Scientist: How does a nanobody grip a site where greasy side chains lie beside charged groups and exposed backbone? The target is a probable molybdenum cofactor guanylyltransferase from Prosthecobacter.

Its sequence is: MMSDTPFSALLLAGGRSVRMGQDKALLEWAGKPLWQVQLAKLRVNRPERLLIACREEQGLQSGAESGVEWLFDPPGSDCGPMGPIIEALKRVQMPLLVLAVDMPQMTSTFLNEVIHGLADTSLFFSLGQGSEPLVGVYTPSLLPLLGEAMNKQQYSLRRVIEQGRDQGLAIILPLAQVDAVLFANANTPAEWQQTGK

The starting nanobody is: EVQLQASGGGFVQPGGSLRLSCAASGATSKAYFAGWFRQAPGKEREFVSAIQIRFSSTHYYADSVKGRFTISRDNSKNTVYLQMNSLRAEDTATYYCAWSRFDLESGPPAYWGQGTQVTVSS

This is the structural model for those sequences.
């Protein structure tokens, strides 16, 4: 089902887990590489454009899905997901649904609810003490704050989205406790087994 | 683009109860919060209660109404309710419902309903 407001989507697939010793995007989940599982959750929501941010050496593009735009990390860059988010926002110039690859319990149904009723303000979620910047909707209105943080080499996306909230450019909504599992990050083989049910 | 219809006000004795309703229509998907304010004659409009209507059902209450008022919602009807129990004379006011994209306590709501009068007197 398509959203009433056009949006694009970005999968953040470039992370590496030092605890797992493996590339999280290539771990198997439900019989497929995790990045493909996560991409399908975005694709079913019918974004205008579908982007994947990753390191070129991961080789994800050799198994490429149709209709995907690739954002490869610059060599030697270590700005985390802020760089790819800025590049994607500049490219699409519309609301950008962002999903980190390492949240395997996230559902397409929850993401569909997230894109319902989009506006110029960004949308993020919190679980008590902190906000989650890697699942939500970035809008172009955040680009000045993101650019300023990038120029100052201050790579905390949490700080940026909280600045955005304080300026009326973003909303950070508390989640129901029952939804907390959707945001669970699987960073170790033990955690992976527990979240993989 | 959101239209709000408030109802359920009336005259009641101290200690009595009333239930207010606020039904919304139009572009309701752009709001995350709904709630109630009230205004007594000669006073400023004040926050009463709010509920998050999407992604959570977190409830908020002004201190003066905690334990006596209960806010709830029925999203299938795009309606929020305010159950007002143990009413006191100082609860007499025009009650206004509001729907907003932003937290109702921190800023003005985007949409207001027409008021409904609540009068508590012996």
């Amino acid at each position: 089902m398509m959203s009433d407001t056009p949006f694009s989507a970005l999968l953040l697939a470039g992370g590496r887990s030092v605890r797992m010793g493996q590339d999280k995007a290539l771990l198997e989940w439900a019989g497929k590489p995790l990045w493909q599982v996560q991409l399908a959750k975005l694709r079913v929501n019918r974004p205008e454009r579908l982007l994947i941010a990753c390191r070129e050496e991961q080789g994800l593009q050799s198994g490429a899905e149709s209709g995907v735009e690739w954002l490869f990390d610059p060599p030697g860059s270590d700005c985390g997901p802020m760089g790819p988010i800025i590049e994607a926002l500049k490219r699409v110039q519309m609301p950008l649904l962002v999903l980190a690859v390492d949240m395997p319990q996230m559902t397409s149904t929850f993401l569909n609810e997230v894109i319902h009723g989009l506006a110029d303000t960004s949308l993020f979620f919190s679980l008590g003490q902190g906000s989650e910047p890697l699942v939500g909707v970035y809008t172009p209105s955040l680009l000045p704050l993101l650019g300023e943080a990038m120029n100052k080499q201050q790579y905390s996306l949490r700080r940026v989205i909280e600045q955005g909230r304080d300026q009326g450019l973003a909303i950070i909504l508390p989640l129901a406790q029952v939804d907390a599992v959707l945001f669970a990050n699987a960073n170790t083989p033990a955690e992976w087994q527990q979240t993989g049910k | 683009e959101v239209q709000l219809q408030a109802s359920g006000g009336g005259f009641v004795q101290p200690g009595g109860s009333l239930r207010l309703s606020c039904a919304a229509s139009g572009a309701t998907s752009k709001a995350y919060f709904a709630g109630w304010f009230r205004q007594a004659p000669g006073k400023e409009r004040e926050f009463v209660s709010a509920i998050q209507i999407r992604f959570s059902s977190t409830h908020y209450y002004a201190d003066s109404v905690k334990g006596r008022f209960t806010i709830s919602r029925d999203n299938s009807k795009n309606t929020v309710y305010l159950q007002m129990n143990s009413l006191r004379a100082e609860d007499t006011a025009t009650y206004y419902c509001a729907w907003s994209r932003f937290d109702l306590e921190s800023g003005p709501p985007a949409y207001w309903g027409q008021g409904t009068q609540v009068t508590v007197s012996s």

Colleague: It has to cover the nonpolar surface while giving buried polar groups partners. The structures and binding changes here are all computed, not measured. Numbering is sequential along each chain rather than by antibody convention. Mutations go into the nanobody, and each design is compared with the baseline, the best design so far.

Scientist: Is F55->G, in CDR2, likely to strengthen binding?

Colleague: No, it probably weakens it greatly. F55 nestles against target F110, E113 and V114 on a helix and F125 and L173 on strands. With glycine there is no reliable bound structure, plausibly because nothing fills that mostly hydrophobic space.

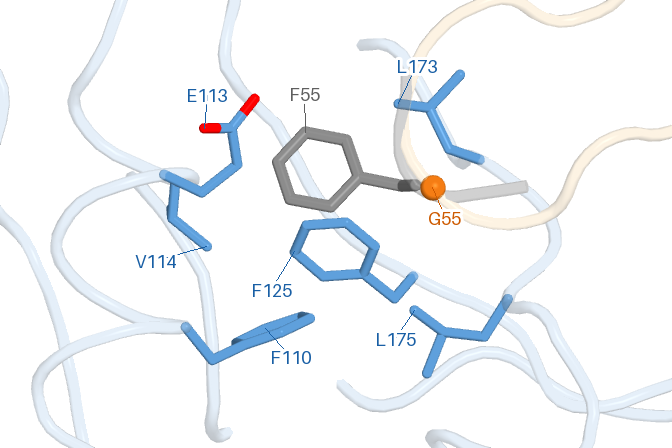
F55->G overlaid on the baseline pose near target F110, V114, F125 and L173, with the old side chain gray, the new residue orange and the target blue. In every panel, a dashed line is a polar contact in that particular model; the text counts only contacts that most of the models share.

Scientist: Is R54->Y + F55->L worth synthesizing, judging by predicted binding?

Colleague: No, it is predicted to bind far worse, and its placement is uncertain. Binder R54 forms a salt bridge with target E113 and hydrogen bonds to the backbone of E113 and H116. Tyrosine lacks that charge, and leucine is smaller than the ring it replaces. Either could be responsible.

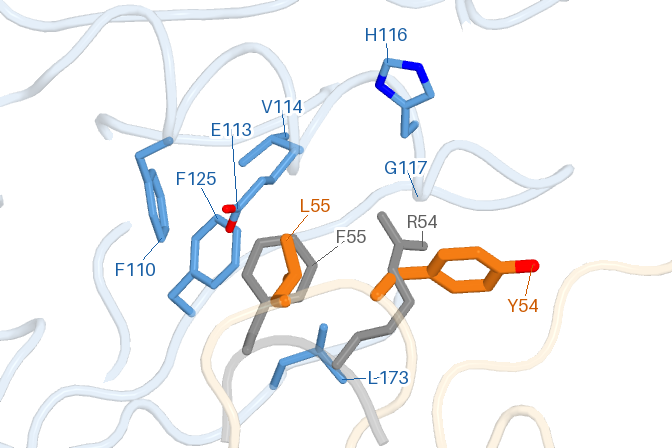
R54->Y + F55->L near target F110, E113, H116 and F125.

Scientist: Does K30->R + Q52->G + R101->P + F102->L enhance computed affinity over the baseline?

Colleague: No, predicted affinity is sharply diminished, with no dependable pose. In the baseline, K30 touches target G117, Q52 bonds to target P174's backbone, R101 bonds to target G117 and T121, and F102 lies against target T121, G168 and I171. Glycine and proline remove hydrogen-bonding side chains and may reshape the loops, but no mutation is isolated.

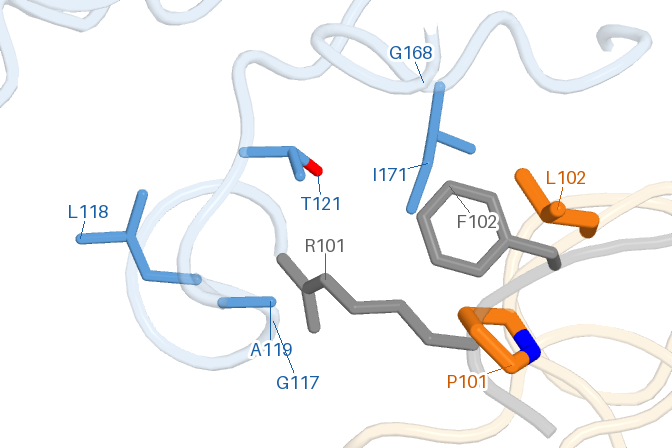
R101->P + F102->L near target G117, T121, G168 and I171.

Scientist: Does modelled binding rise after R54->Y + S56->T + T58->R + R101->V?

Colleague: No, it is predicted to fall steeply, leaving no clear pose. Binder S56 and T58 only graze the target around P174. Losing the arginines is the likelier cause, since tyrosine cannot form R54's salt bridge and valine cannot supply R101's side-chain hydrogen bonds.

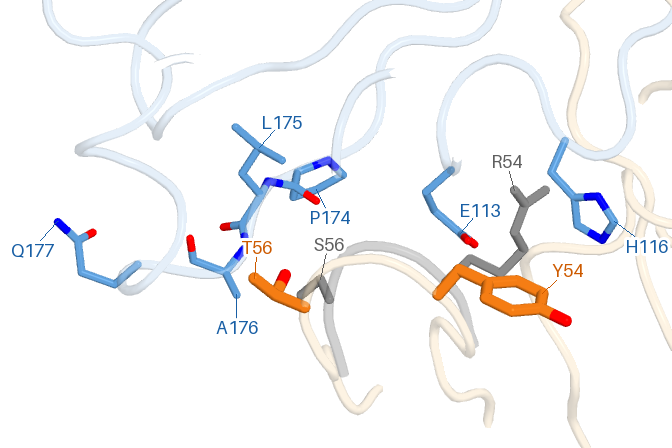
R54->Y + S56->T overlaid on the baseline pose near target E113, H116, P174 and A176.

Scientist: Is S29->R + Q52->L + S57->D + F102->Y expected to bind worse than the baseline?

Colleague: No, it is predicted to be about equivalent, so the baseline stays. R29 adds a hydrogen bond to target H116. L52 trades the bond to target P174 for packing against L173, Y102 keeps only target I171, and D57 makes no lasting contact. Binder S56 gains bonds to target A176 and D179, and binder T58 to target P174, so gains may offset losses.

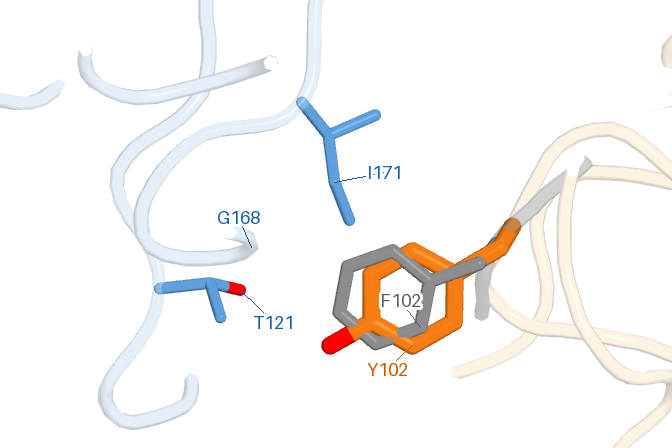
F102->Y near target T121, G168 and I171.

Scientist: True or false: F33->L, in CDR1, costs some computed binding.

Colleague: True, a large loss is predicted. F33 rests on target L173, and the leucine variant cannot be placed with confidence. Leucine is also hydrophobic, so the ring's size or flat shape probably matters.

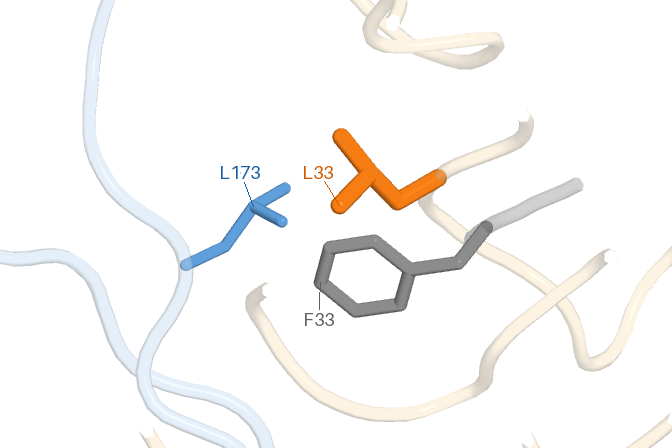
F33->L beside target L173.

Scientist: Is Y32->D likely to strengthen binding?

Colleague: No, it probably weakens it severely. Y32 covers target L123, I171 and L173. Aspartate yields no trustworthy pose, perhaps because a short, charged side chain is costly to bury against those nonpolar strands.

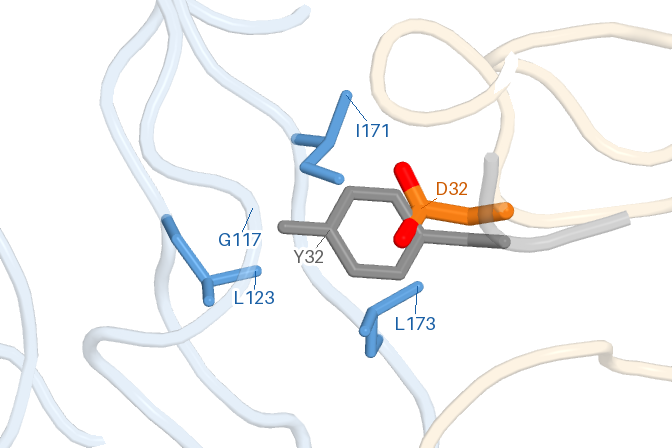
Y32->D near target L123, I171 and L173.

Scientist: Does its predicted affinity make S29->R + F55->W worth making?

Colleague: No, it is expected to bind much worse, and its pose is unresolved. S29 touches target H116, and arginine there appears in the earlier neutral design. Suspicion therefore falls on tryptophan, which may be too bulky for F55's space, though it is not tested alone.

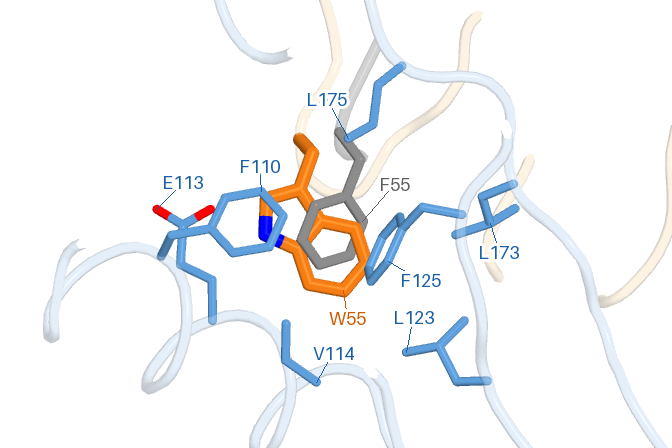
F55->W near target F110, V114, F125 and L173.

Scientist: Does Y32->E + R101->H show enhanced predicted affinity?

Colleague: No, computed affinity is greatly diminished, with no credible complex. Glutamate brings charge to the hydrophobic patch Y32 covers, while histidine may be too short for R101's bonds to target G117 and T121. Both could contribute.

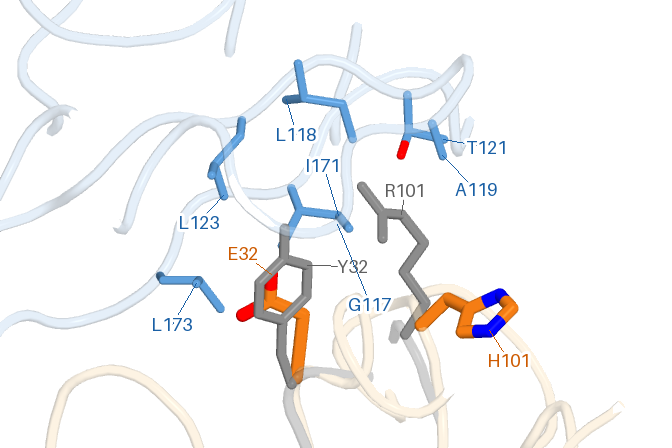
Y32->E + R101->H overlaid on the baseline pose near target G117, T121, L123 and L173.

Scientist: Does predicted binding go up with R54->N?

Colleague: No, it is expected to drop sharply, and the pose becomes unreliable. Asparagine can hydrogen bond, but it is short and neutral. That suggests R54's reach and charge matter at target E113 and H116.

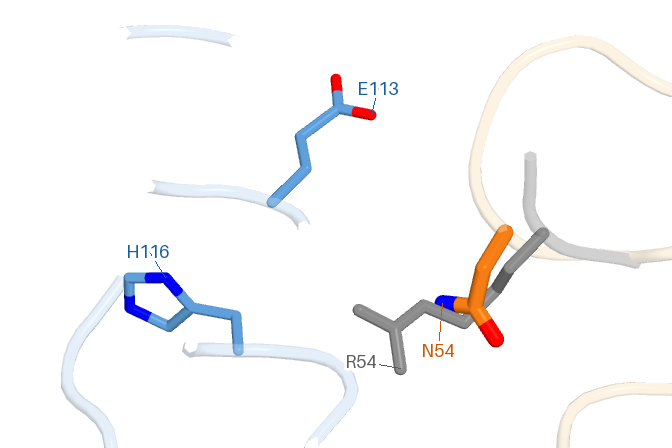
R54->N near target E113 and H116.

Scientist: Is F33->S + F55->N + R101->Y + F102->L expected to be a poorer binder than the baseline?

Colleague: Yes, far poorer in the prediction, with no settled pose. Small polar residues replace the rings around target L173, while the CDR3 residues covering target I171 also change. Lost hydrophobic packing is a reasonable explanation, but the blame cannot be divided.

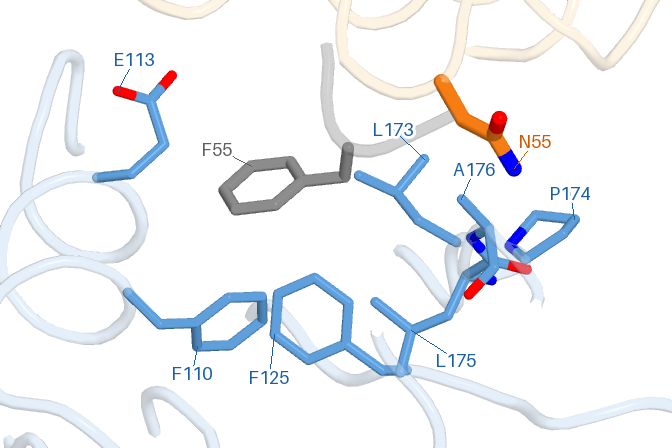
F55->N overlaid on the baseline pose near target F110, E113, F125 and L173.

Scientist: True or false: A31->I + L104->I sacrifices modelled binding.

Colleague: True, the predicted loss is large, and no convincing pose emerges. Neither A31 in CDR1 nor L104 in CDR3 consistently touches the target, so the contacts do not explain it.

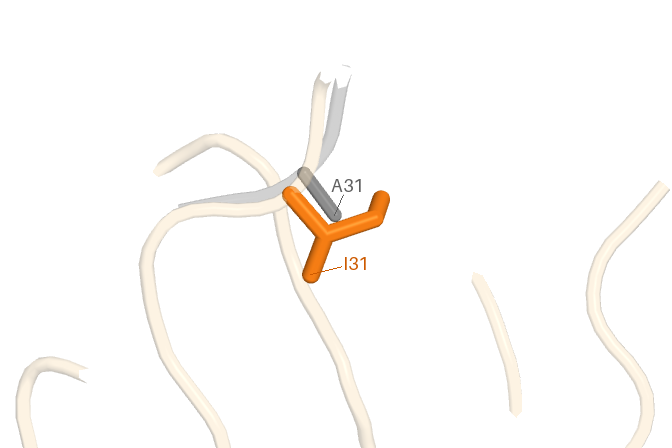
A31->I, with no target residue close enough to draw.

Scientist: Is F55->I + S56->M + R101->L + F102->S expected to strengthen binding?

Colleague: No, it probably loosens it drastically, leaving the placement in doubt. Beside the lightly engaged S56, the ring against target F110 and F125 disappears. CDR3 also loses F102's ring and R101's polar tip, both near target T121. Any of these losses could matter.

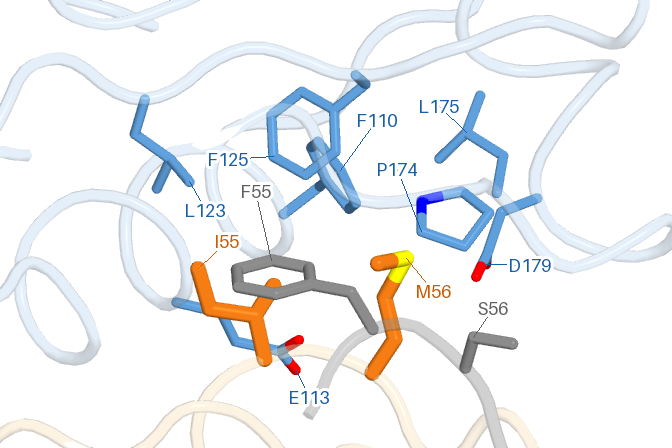
F55->I + S56->M near target F110, F125, P174 and D179.

Scientist: Going by predicted binding, is E105->R + P108->R, in CDR3, worth synthesizing?

Colleague: Yes, likely worth it: predicted binding improves, and this becomes the baseline. Neither original residue has a steady contact. R108 now hydrogen bonds to the backbone of target D166 and lies against G168, while R105 stays unengaged. Binder R101 also shifts some packing from target A119 to T121. R108's reach plausibly extends the interface, though the mutations are not separated.

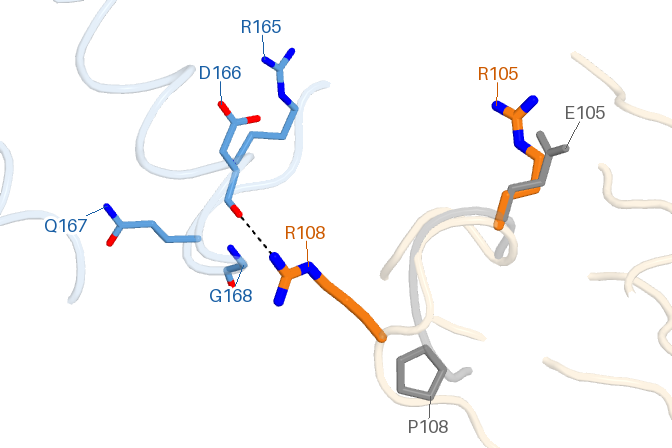
E105->R + P108->R near target R165, D166, Q167 and G168, with the old binder overlaid on the new pose.

Scientist: Does S57->T enhance predicted affinity over this baseline?

Colleague: No, modelled affinity is greatly diminished. Neither side chain holds the target, but nearby F55 loses its backbone bond to target A176, and R54 its packing against target H116. R101 gains a salt bridge to target D120, evidently without compensating. The extra methyl group may disturb CDR2 in this sequence context.

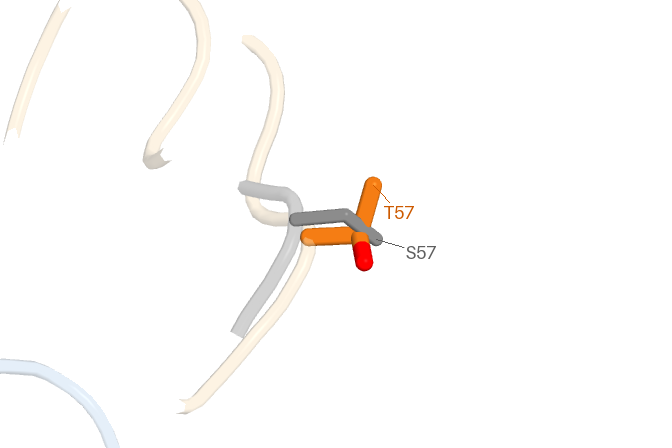
S57->T, with no target residue near enough to show.

Scientist: Does computed binding rise after Y32->F + I53->T + S57->T + T58->D?

Colleague: Yes, it is predicted to rise, and all four mutations join the baseline. F32 keeps target L123 and L173 but leaves I171. T53 and T57 have no steady contact, and D58, like the threonine before it, only brushes target P174. Binder S29 gains a bond to target H116's backbone as R54 loses its own, and K30 exchanges packing at target G117 for bonds to T5 and L118. No single mutation earns the credit, but the accompanying changes apparently make S57->T tolerable.

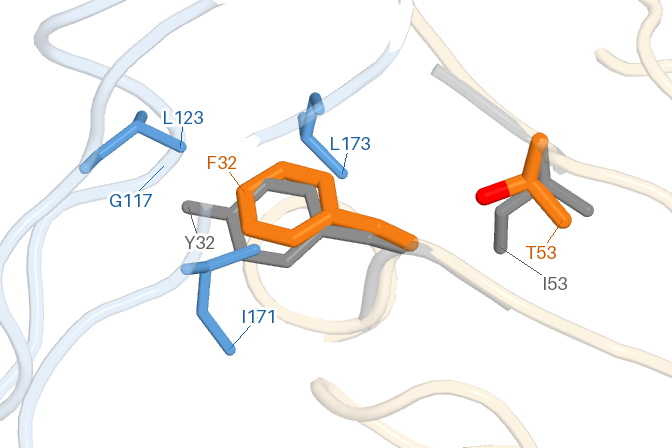
Y32->F + I53->T, shown with target G117, L123, I171 and L173.

Scientist: Is S29->L expected to bind worse than that baseline?

Colleague: Yes, it is predicted to be worse, so serine stays. S29 touches target H116 and bonds to its backbone, whereas leucine keeps no stable contact. F32 regains target I171, but R101 loses a bond to target T121's backbone. Position 29 seems to suit a hydrogen-bond donor, which also fits the earlier arginine.

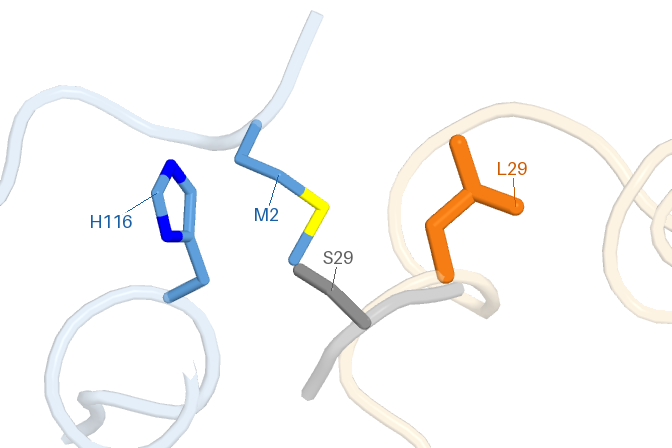
S29->L near target M2 and H116.

Scientist: True or false: A31->L costs the nanobody some computed binding.

Colleague: False; it gains predicted binding and becomes the baseline. Neither alanine nor leucine steadily touches the target, and K30 loses its bonds to target T5 and L118, so the contacts leave the gain unexplained.

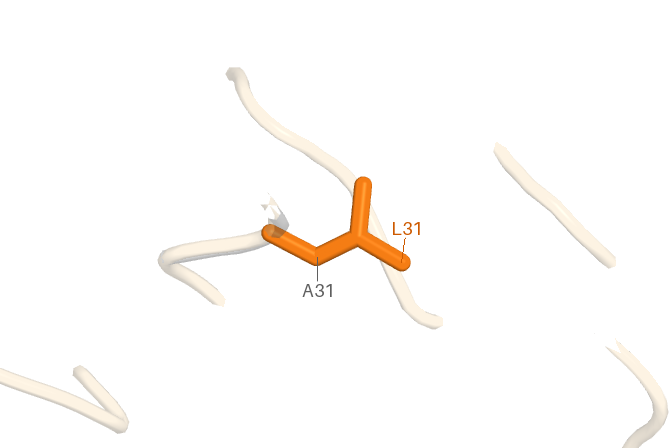
A31->L, with no target residue close enough to appear.

Scientist: Which design is best overall?

Colleague: This one, predicted to bind far better than the start, with a confidently modelled interface. It carries A31->L + Y32->F + I53->T + S57->T + T58->D + E105->R + P108->R.

Its sequence is: EVQLQASGGGFVQPGGSLRLSCAASGATSKLFFAGWFRQAPGKEREFVSAIQTRFSTDHYYADSVKGRFTISRDNSKNTVYLQMNSLRAEDTATYYCAWSRFDLRSGRPAYWGQGTQVTVSS

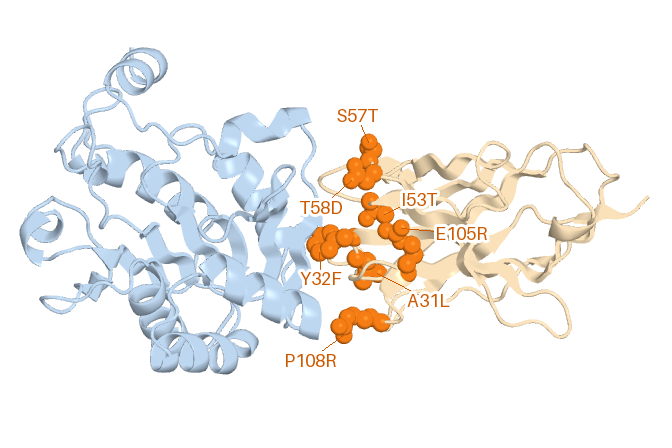
The whole final complex, with the target pale blue, the binder pale orange and side chains that differ from the start as orange spheres.

Scientist: What does this target want from a binder?

Colleague: The predictions favor an aromatic center: binder F55 against target F110, V114 and F125, binder F33 on target L173, and phenylalanine or tyrosine at binder position 32 over target L123 and L173.

Around it, they favor hydrogen-bond donors, often aimed at backbone. Binder R54 pairs with target E113, R101 reaches target G117 and T121, R108 reaches target D166, and S29 meets target H116. Binder Q52 and F102 add contacts but appear replaceable in at least one combination.

They argue against shrinking the rings at binder positions 33 and 55, putting an acid at 32, shortening and neutralizing 54, or placing leucine at 29. Tryptophan at 55 and replacements of R101 also look unfavorable, though only combinations test them. Positions without steady contacts, such as 31 and 57, still affect predicted binding, so even a conservative mutation there needs judging together with its neighbors.